Target, an anti-sigma factor antagonist from Bacillaceae: MEEFVKVTKKRDGNVCTIYIDGFLDYSTIDPFTEEIISIEESVQQVIIDCSELEFIDSTGIGAIINLLHVSREKKFQIQLDGMNEAVKDLFQTIGLFEIMKSFNEGGN

Starting binder, a nanobody (VHH): QLQLVESGGGLVQAGGSMRLSCAASGSFSSYSDGWHRQAPGKQRELVAAILFGETTYDDSVKGRFTISRDNTKNTVYLQMNSLKVEDTAVYYCARIPLDRDPYAYWGQGTQVTVSS

Here is the predicted structure of the unmutated complex.
């Protein structure tokens, strides 16, 4: 299976939505990282739309953790939407949802 | 070959403390480590995890439980303080390799029973 990805970003007021279609792995990390870097200071919420996300590896998970650190630096909230059950189960098992909750609550 | 062995469970009074251990039979510590629990008739739920150096806890245990890792012993711990009857469950450790095909390895579980 060839790995294909499309990462696009749309902004609507204070909300920025990043769409991931396909695989979030080492082959898609650069486009995803570029969209994270370009998030403007006025953005207050970032939604990662995973409705077309088919696969994620440790590189992709690490990039989401990096996004959480950026969210604290640039002061925006993060939300993941549309995960399929396999991705959701993985994220529950590794504790990603609980980590994201901690970053969104702004404890530090 | 990765195997996980939990120990340290048992019976404890409410308000008491207990430490669970999860010894991994493997050659490295670059996995995501976690503790999960399953009470009778309930789904398995995350209790605590270490992921890329970040620690996290379920809201029900924050401030009472601490996850830690000793890399020299290849062992993950869960220190449980101020235990409540609601913490009664089978506790499982889990390790997920940080590679392209993440697959969870689970221990067999250890029973923790908190009596009032």
């Amino acid at each position: 299976m060839e790995e294909f990805v499309k990462v696009t970003k749309k902004r609507d007021g204070n909300v920025c939505t990043i769409y991931i279609d396909g695989f979030l792995d080492y082959s898609t990390i650069d486009p995803f990282t570029e969209e994270i870097i370009s998030i403007e200071e006025s953005v207050q919420q970032v939604i990662i739309d995973c409705s077309e996300l088919e696969f994620i590896d440790s590189t992709g998970i690490g990039a989401i953790i990096n996004l959480l650190h950026v969210s604290r630096e640039k002061k925006f909230q993060i939300q993941l939407d549309g995960m399929n059950e396999a991705v959701k189960d993985l994220f529950q098992t590794i504790g990603l949802f609980e980590i994201m909750k901690s970053f969104n609550e702004g404890g530090n | 070959q990765l195997q996980l062995v939990e120990s340290g469970g048992g019976l404890v009074q409410a308000g008491g403390s207990m430490r669970l251990s999860c010894a991994a039979s493997g050659s490295f510590s670059s996995y995501s480590d976690g503790w999960h629990r399953q009470a009778p008739g309930k789904q398995r739920e995350l209790v605590a995890a270490i992921l890329f150096g970040e620690t996290t806890y379920d809201d029900s245990v924050k401030g009472r439980f601490t996850i830690s890792r000793d890399n020299t012993k290849n062992t993950v711990y869960l220190q449980m303080n101020s235990l409540k009857v609601e913490d009664t469950a089978v506790y499982y450790c889990a390790r997920i390799p940080l590679d392209r095909d993440p697959y969870a390895y689970w221990g067999q579980g250890t029973q923790v029973t908190v009596s009032s």

The site is a mostly helical, hydrophobic patch built from target I61, I65, L90, I94, L96, I99 and F103. Around it lie the target's F55–D57 loop and its polar S58, H69, T93, E98 and K101. The nanobody covers the patch mainly with CDR2, while CDR3 reaches target S58 and L90, and framework residues H36 and W106 rest on target T93. Numbering is sequential along each chain and follows no antibody scheme. All structures and binding effects here are computed, and none has been measured.

The first variant, F52L+D58N, is predicted to strengthen binding. In CDR2, binder F52 lies on target I61 and G62, whereas leucine lies on I61 and I65, and binder L51 now reaches I65 too. D58N removes a negative charge near target E98 without forming a lasting contact. Better packing, less repulsion or both could account for the gain, and both substitutions are carried forward.

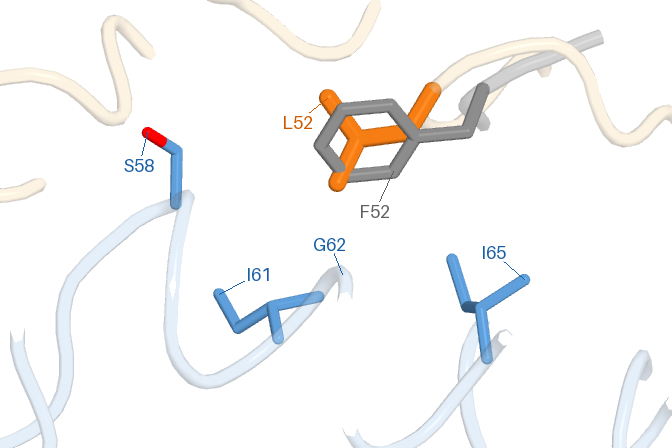
F52L beside target I61, G62 and I65, with the old side chain gray, the new one orange and target residues blue. Throughout, dashed lines are the polar contacts of just the one model drawn; the text follows the consensus of the predictions, so the two can differ.

S30Y+L52D is computed to be unfavorable against the best design so far. Binder S30, in CDR1, only grazes target S58, and tyrosine finds no stable partner. Aspartate at 52 keeps target I65 but loses I61, and probably pays for bringing a charge against hydrophobic side chains.

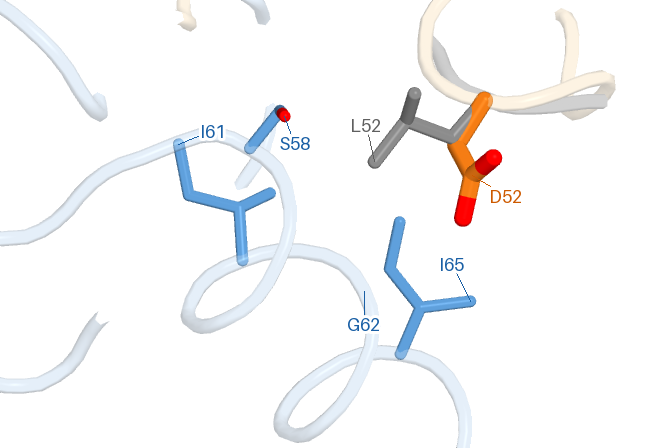
L52D with target S58, I61, G62 and I65.

S30G+T56R is predicted to weaken binding greatly. Binder T56 sits against target G95, E98 and I99, but the variant cannot be placed reliably, so its contacts are unknown. Arginine may be too bulky there despite the nearby glutamate, and glycine may loosen CDR1.

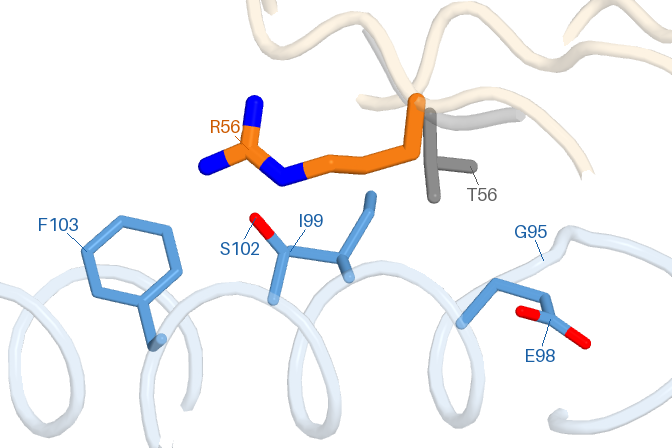
T56R with target G95, E98, I99 and F103.

For L52D+Y57M, the prediction is weaker binding. Aspartate again gives up target I61, and methionine loses binder Y57's marginal contact with target E98. In CDR3, L98 leaves target S58 and I96 leaves target T93, although binder Y31 and E54 gain some packing. Since both variants containing D52 fare worse, the aspartate is a likely cause.

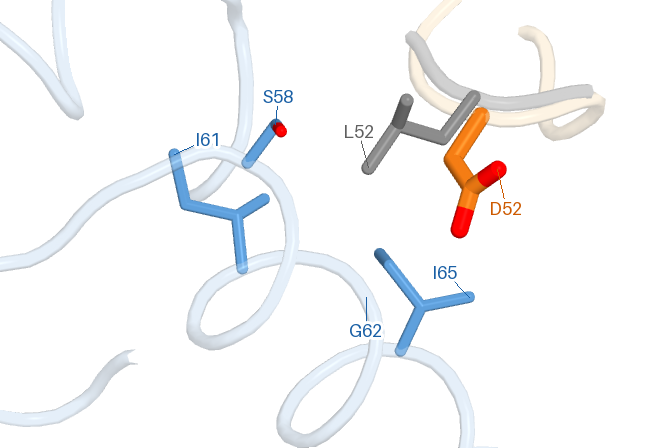
L52D next to target I61, G62 and I65.

L51Y+L98F is computed to be strongly unfavorable. Binder L51 nests among target I61, I65, I94, L96 and I99, while binder L98 touches target S58 and I61 and forms a backbone hydrogen bond with S58. No trustworthy bound arrangement emerges with the two aromatic rings, so crowding of the pocket around position 51 is only a plausible explanation.

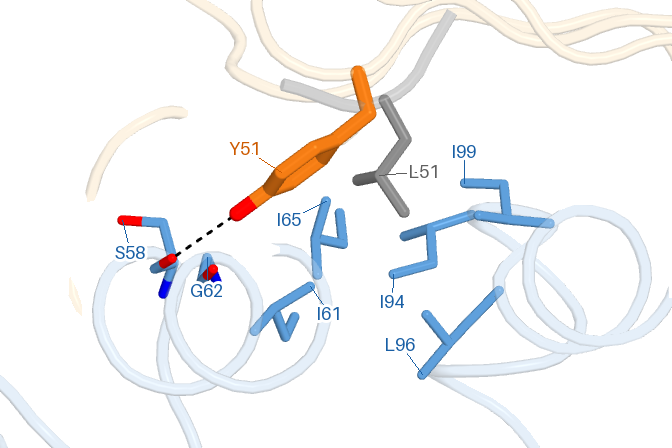
L51Y among target I61, I65, I94, L96 and I99.

L52V+E54Y leaves predicted binding about the same. The shorter valine loses target I65 and hardly reaches I61. Tyrosine, like the glutamate it replaces, lies on target I65 and hydrogen bonds to H69. Elsewhere, binder Y31 and P102 gain packing while I96 and L98 lose contacts. These changes may offset one another, and the variant is not kept.

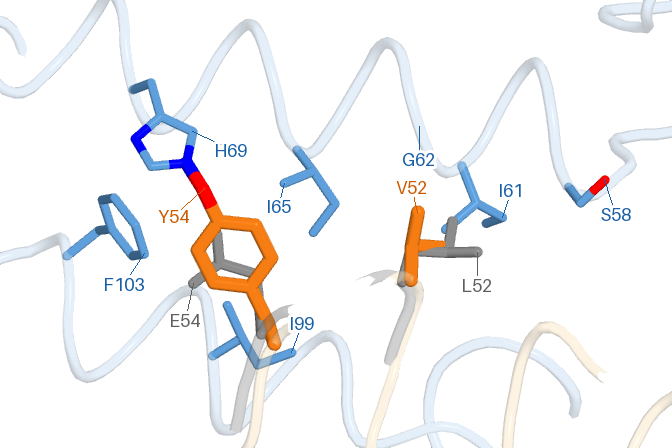
E54Y and L52V with target I61, I65, H69 and I99.

L52F+E54V is predicted to weaken binding. Phenylalanine covers target S58, I61 and G62 but leaves I65. Valine retains only target I99, losing I65 and the hydrogen bond to H69. The contrast with tyrosine suggests that this bond matters, though the return to F52 may share the blame.

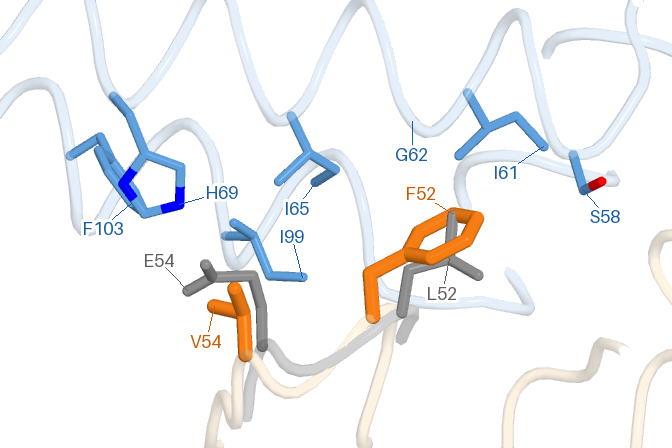
L52F and E54V with target I61, G62, I65, H69 and I99.

T56A+I96V is computed to be favorable. Both side chains shrink: in CDR2, A56 keeps target E98 and I99 while releasing G95, and in CDR3, V96 keeps target I94 while releasing T93. No new contact explains the gain, although smaller residues may let the surfaces settle together more easily. Both substitutions join the best design so far.

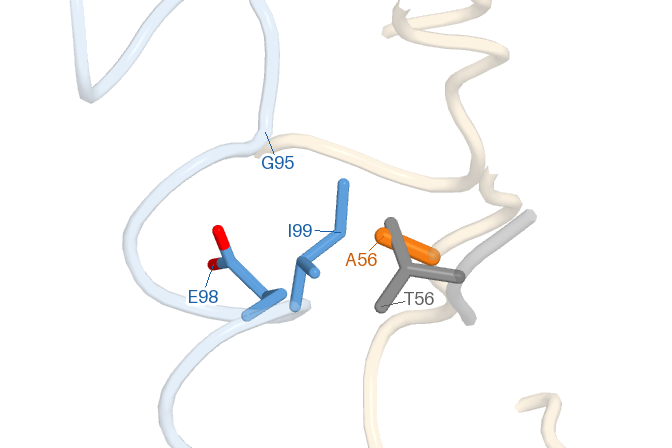
T56A with target G95, E98 and I99.

With L51I+P102Y, computed binding is essentially unchanged. Isoleucine, branched closer to the backbone, loses target I61 and L96. Binder P102 touches only target L90, whereas tyrosine adds F55 and I56 and a hydrogen bond to the I56 backbone. Binder D99 bonds to the backbone of target S58 but approaches the like-charged D57. Gains and losses appear to cancel, and neither substitution is retained.

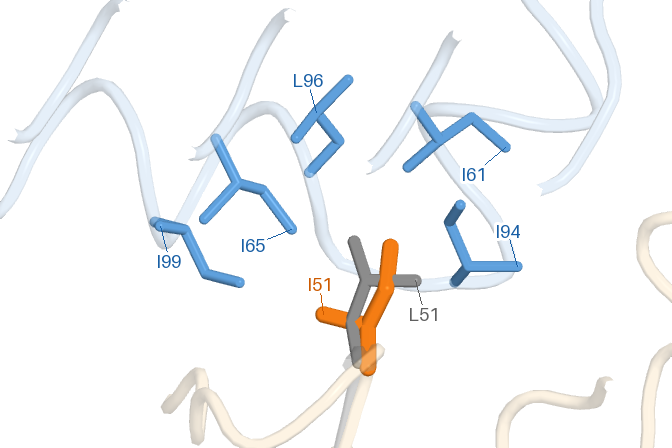
L51I among target I61, I65, I94, L96 and I99.

Y31F+P102N is predicted to strengthen binding. In CDR1, Y31 has no consistent partner, but phenylalanine settles on target S58, I61 and I94, presumably because a ring without a hydroxyl suits this largely nonpolar surface. Asparagine keeps target L90 and adds a hydrogen bond to the I56 backbone, which proline cannot donate. Binder S30 and L98 lose their hydrogen bonds to target S58, and binder V96 leaves target I94. The pair is carried forward, with the credit undivided.

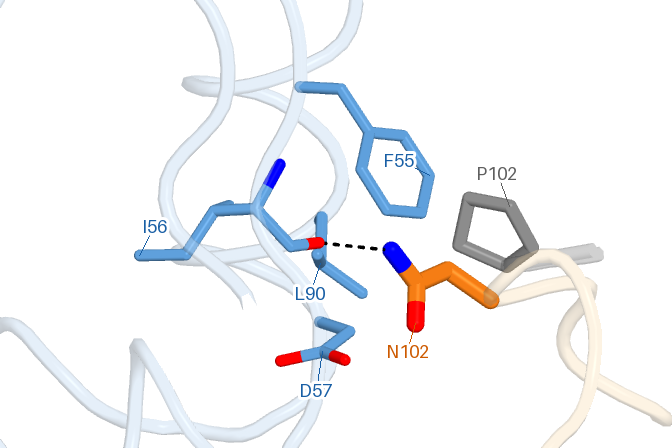
P102N with target F55, I56, D57 and L90.

L51M+N102H is computed to be unfavorable. Histidine preserves the bond to target I56 and the contact with L90, and adds F55. Methionine, however, loses target L96 and I99, and binder F31 comes off target I94. A less complete fit in the hydrophobic pocket seems to outweigh the extra CDR3 packing.

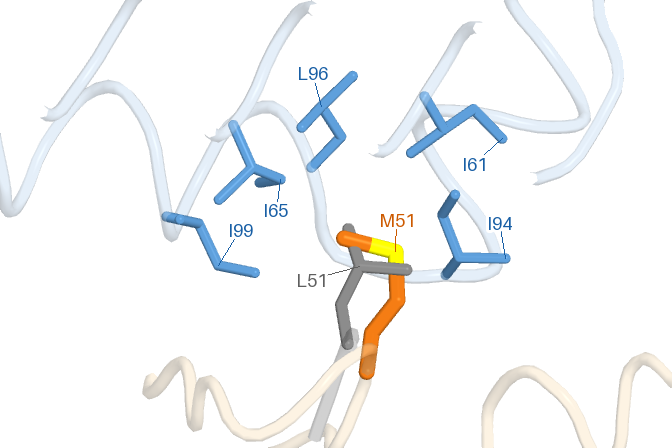
L51M with target I61, I65, I94, L96 and I99.

F31Y+A56T, which restores two starting residues, is predicted to weaken binding sharply. Tyrosine loses the ring's hold on target S58, I61 and I94. Threonine touches target E98 and I99 just as alanine does, but binder L46 loses target G95 and binder E54 loses target I99. The result fits a preference for a nonpolar ring at 31 and a small residue at 56.

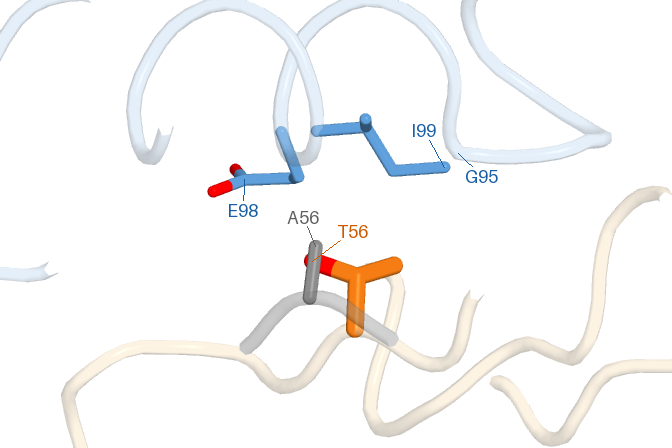
A56T beside target G95, E98 and I99.

L51I+T55V brings a large predicted loss of binding. Isoleucine retains only target I61 and I94, and binder F31 loses its packing on target S58, I61 and I94. Binder position 55 merely brushes target I99 with either side chain. Because L51I is tolerated alongside P102Y in an earlier background, its cost may depend on its neighbors, or V55 may disturb CDR2.

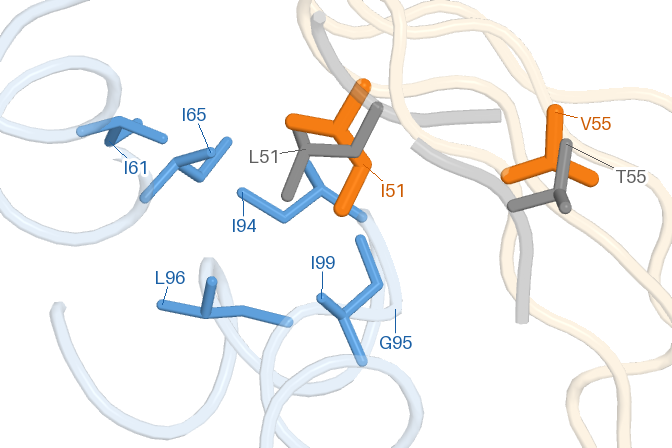
L51I and T55V with target I61, I65, I94, L96 and I99.

A56L+D99F is computed to be highly unfavorable. Leucine keeps target I99 but loses E98, while binder position 99 has no steady contact before or after. Binder D59 loses its salt bridge to target K101, and binder L46 and E54 each lose packing. The larger residue at 56 may be prying this edge of the interface apart.

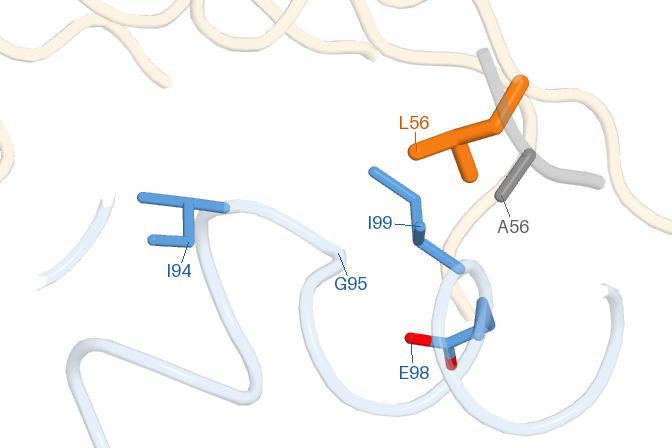
A56L with target I94, G95, E98 and I99.

F31I+L52K is expected to weaken binding. Isoleucine reaches only target S58, giving up the ring's contacts with I61 and I94. Lysine lies along target I61 and G62 and hydrogen bonds to the S58 backbone, and binder S32 gains a bond to the backbone of target I94. These additions apparently do not repay the loss of the ring and the placement of a charge by the hydrophobic patch.

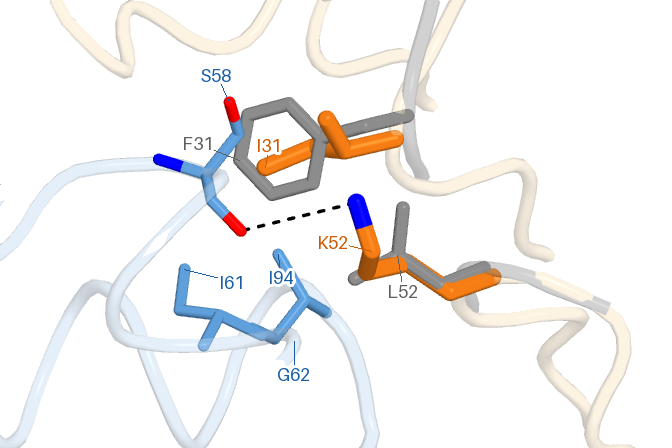
L52K and F31I with target S58, I61, G62 and I94.

For L51F+E54F, the computed effect is strongly unfavorable. Binder F51 loses target I61 and L96, and binder F54 keeps only target I65, with no hydrogen bond to H69. Farther away, binder N102 loses its bond to target I56, which suggests that the binder shifts to accommodate the rings.

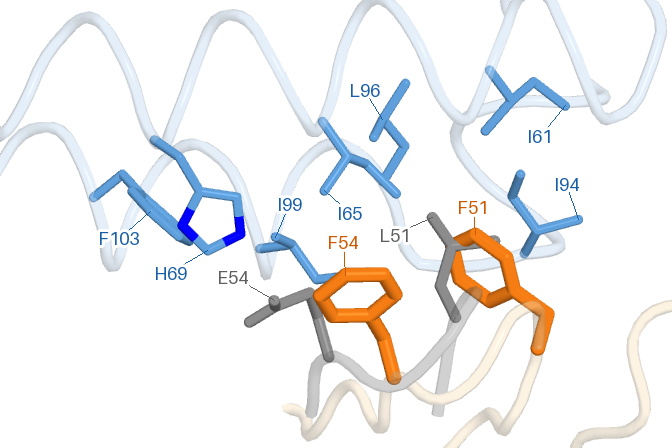
L51F and E54F with target I61, I65, H69, L96 and I99.

E54W+A104N is predicted to weaken binding substantially. Tryptophan covers target I65, I99 and F103 as glutamate does, but lacks the hydrogen bond to H69. In CDR3, A104 grazes target T93, and asparagine makes similarly faint contact with D89, L90 and T93. The missing bond is the clearest change, though a cost from N104 cannot be excluded.

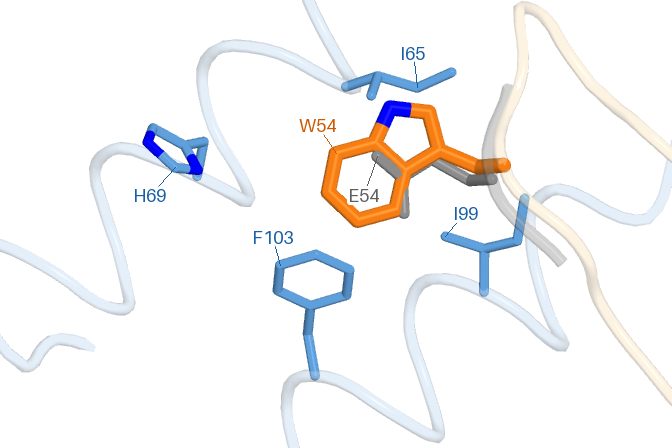
E54W with target I65, H69, I99 and F103.

L52F+A56T is computed to be unfavorable. Phenylalanine adds target S58 and G62 to leucine's contact with I61, and threonine keeps target E98 and I99, but binder L46 again loses target G95. Touching more of the target is thus no guarantee of improvement. The penalty is smaller than for F31Y+A56T, suggesting that F31 matters more than L52 in this background.

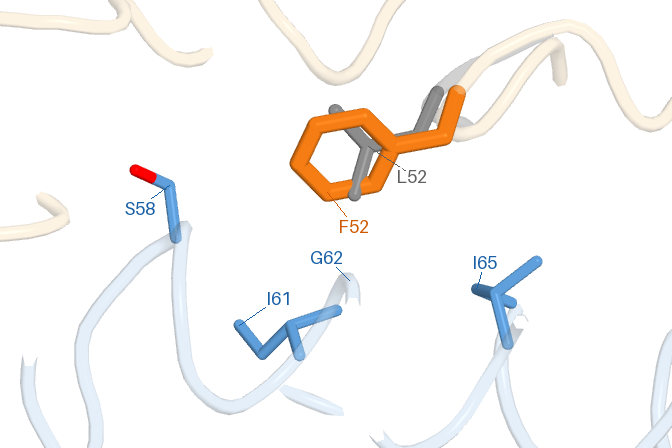
L52F with target S58, I61, G62 and I65.

The best design overall is the one reached with Y31F+P102N. It carries Y31F+F52L+T56A+D58N+I96V+P102N relative to the start, is predicted to bind far better, and has a confidently modelled interface.

Its sequence: QLQLVESGGGLVQAGGSMRLSCAASGSFSSFSDGWHRQAPGKQRELVAAILLGETAYNDSVKGRFTISRDNTKNTVYLQMNSLKVEDTAVYYCARVPLDRDNYAYWGQGTQVTVSS

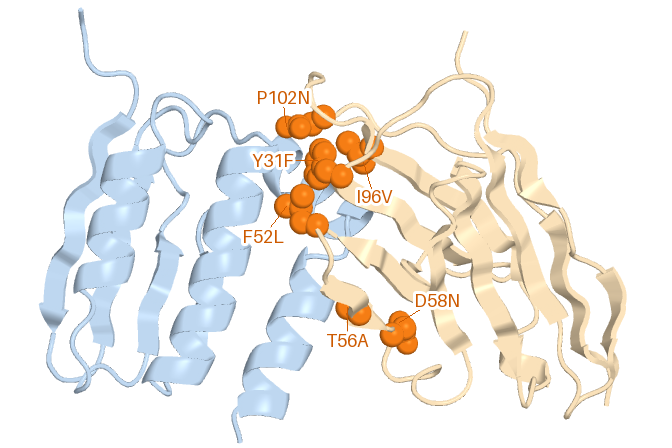
The final complex, with the target pale blue, the binder pale orange and side chains that differ from the start as orange spheres.

The predictions favor a binder that fits the target's hydrophobic patch closely. Leucine at binder position 51 is central, spanning target I61, I65, I94, L96 and I99. Beside it, the favored residues are phenylalanine at 31, over target S58, I61 and I94, and leucine at 52, on target I61. Binder position 56 does best with a side chain as small as alanine against target E98 and I99.

At the rim, the predictions favor specific polar partners: a residue at binder 54 that hydrogen bonds to target H69, such as glutamate, and one at 102 that bonds to the backbone of target I56, such as asparagine. The best design also has a neutral residue at 58 and keeps its framework contacts, with H36 and W106 on target T93, L46 on target G95 and E98, and D59 paired with target K101.

On the binder, the predictions argue against aromatic residues or methionine at 51, charge at 52, bulk at 56, tyrosine or isoleucine at 31, and side chains at 54 that give up the hydrogen bond. Every variant changes two residues together, so these preferences for single positions remain inferences.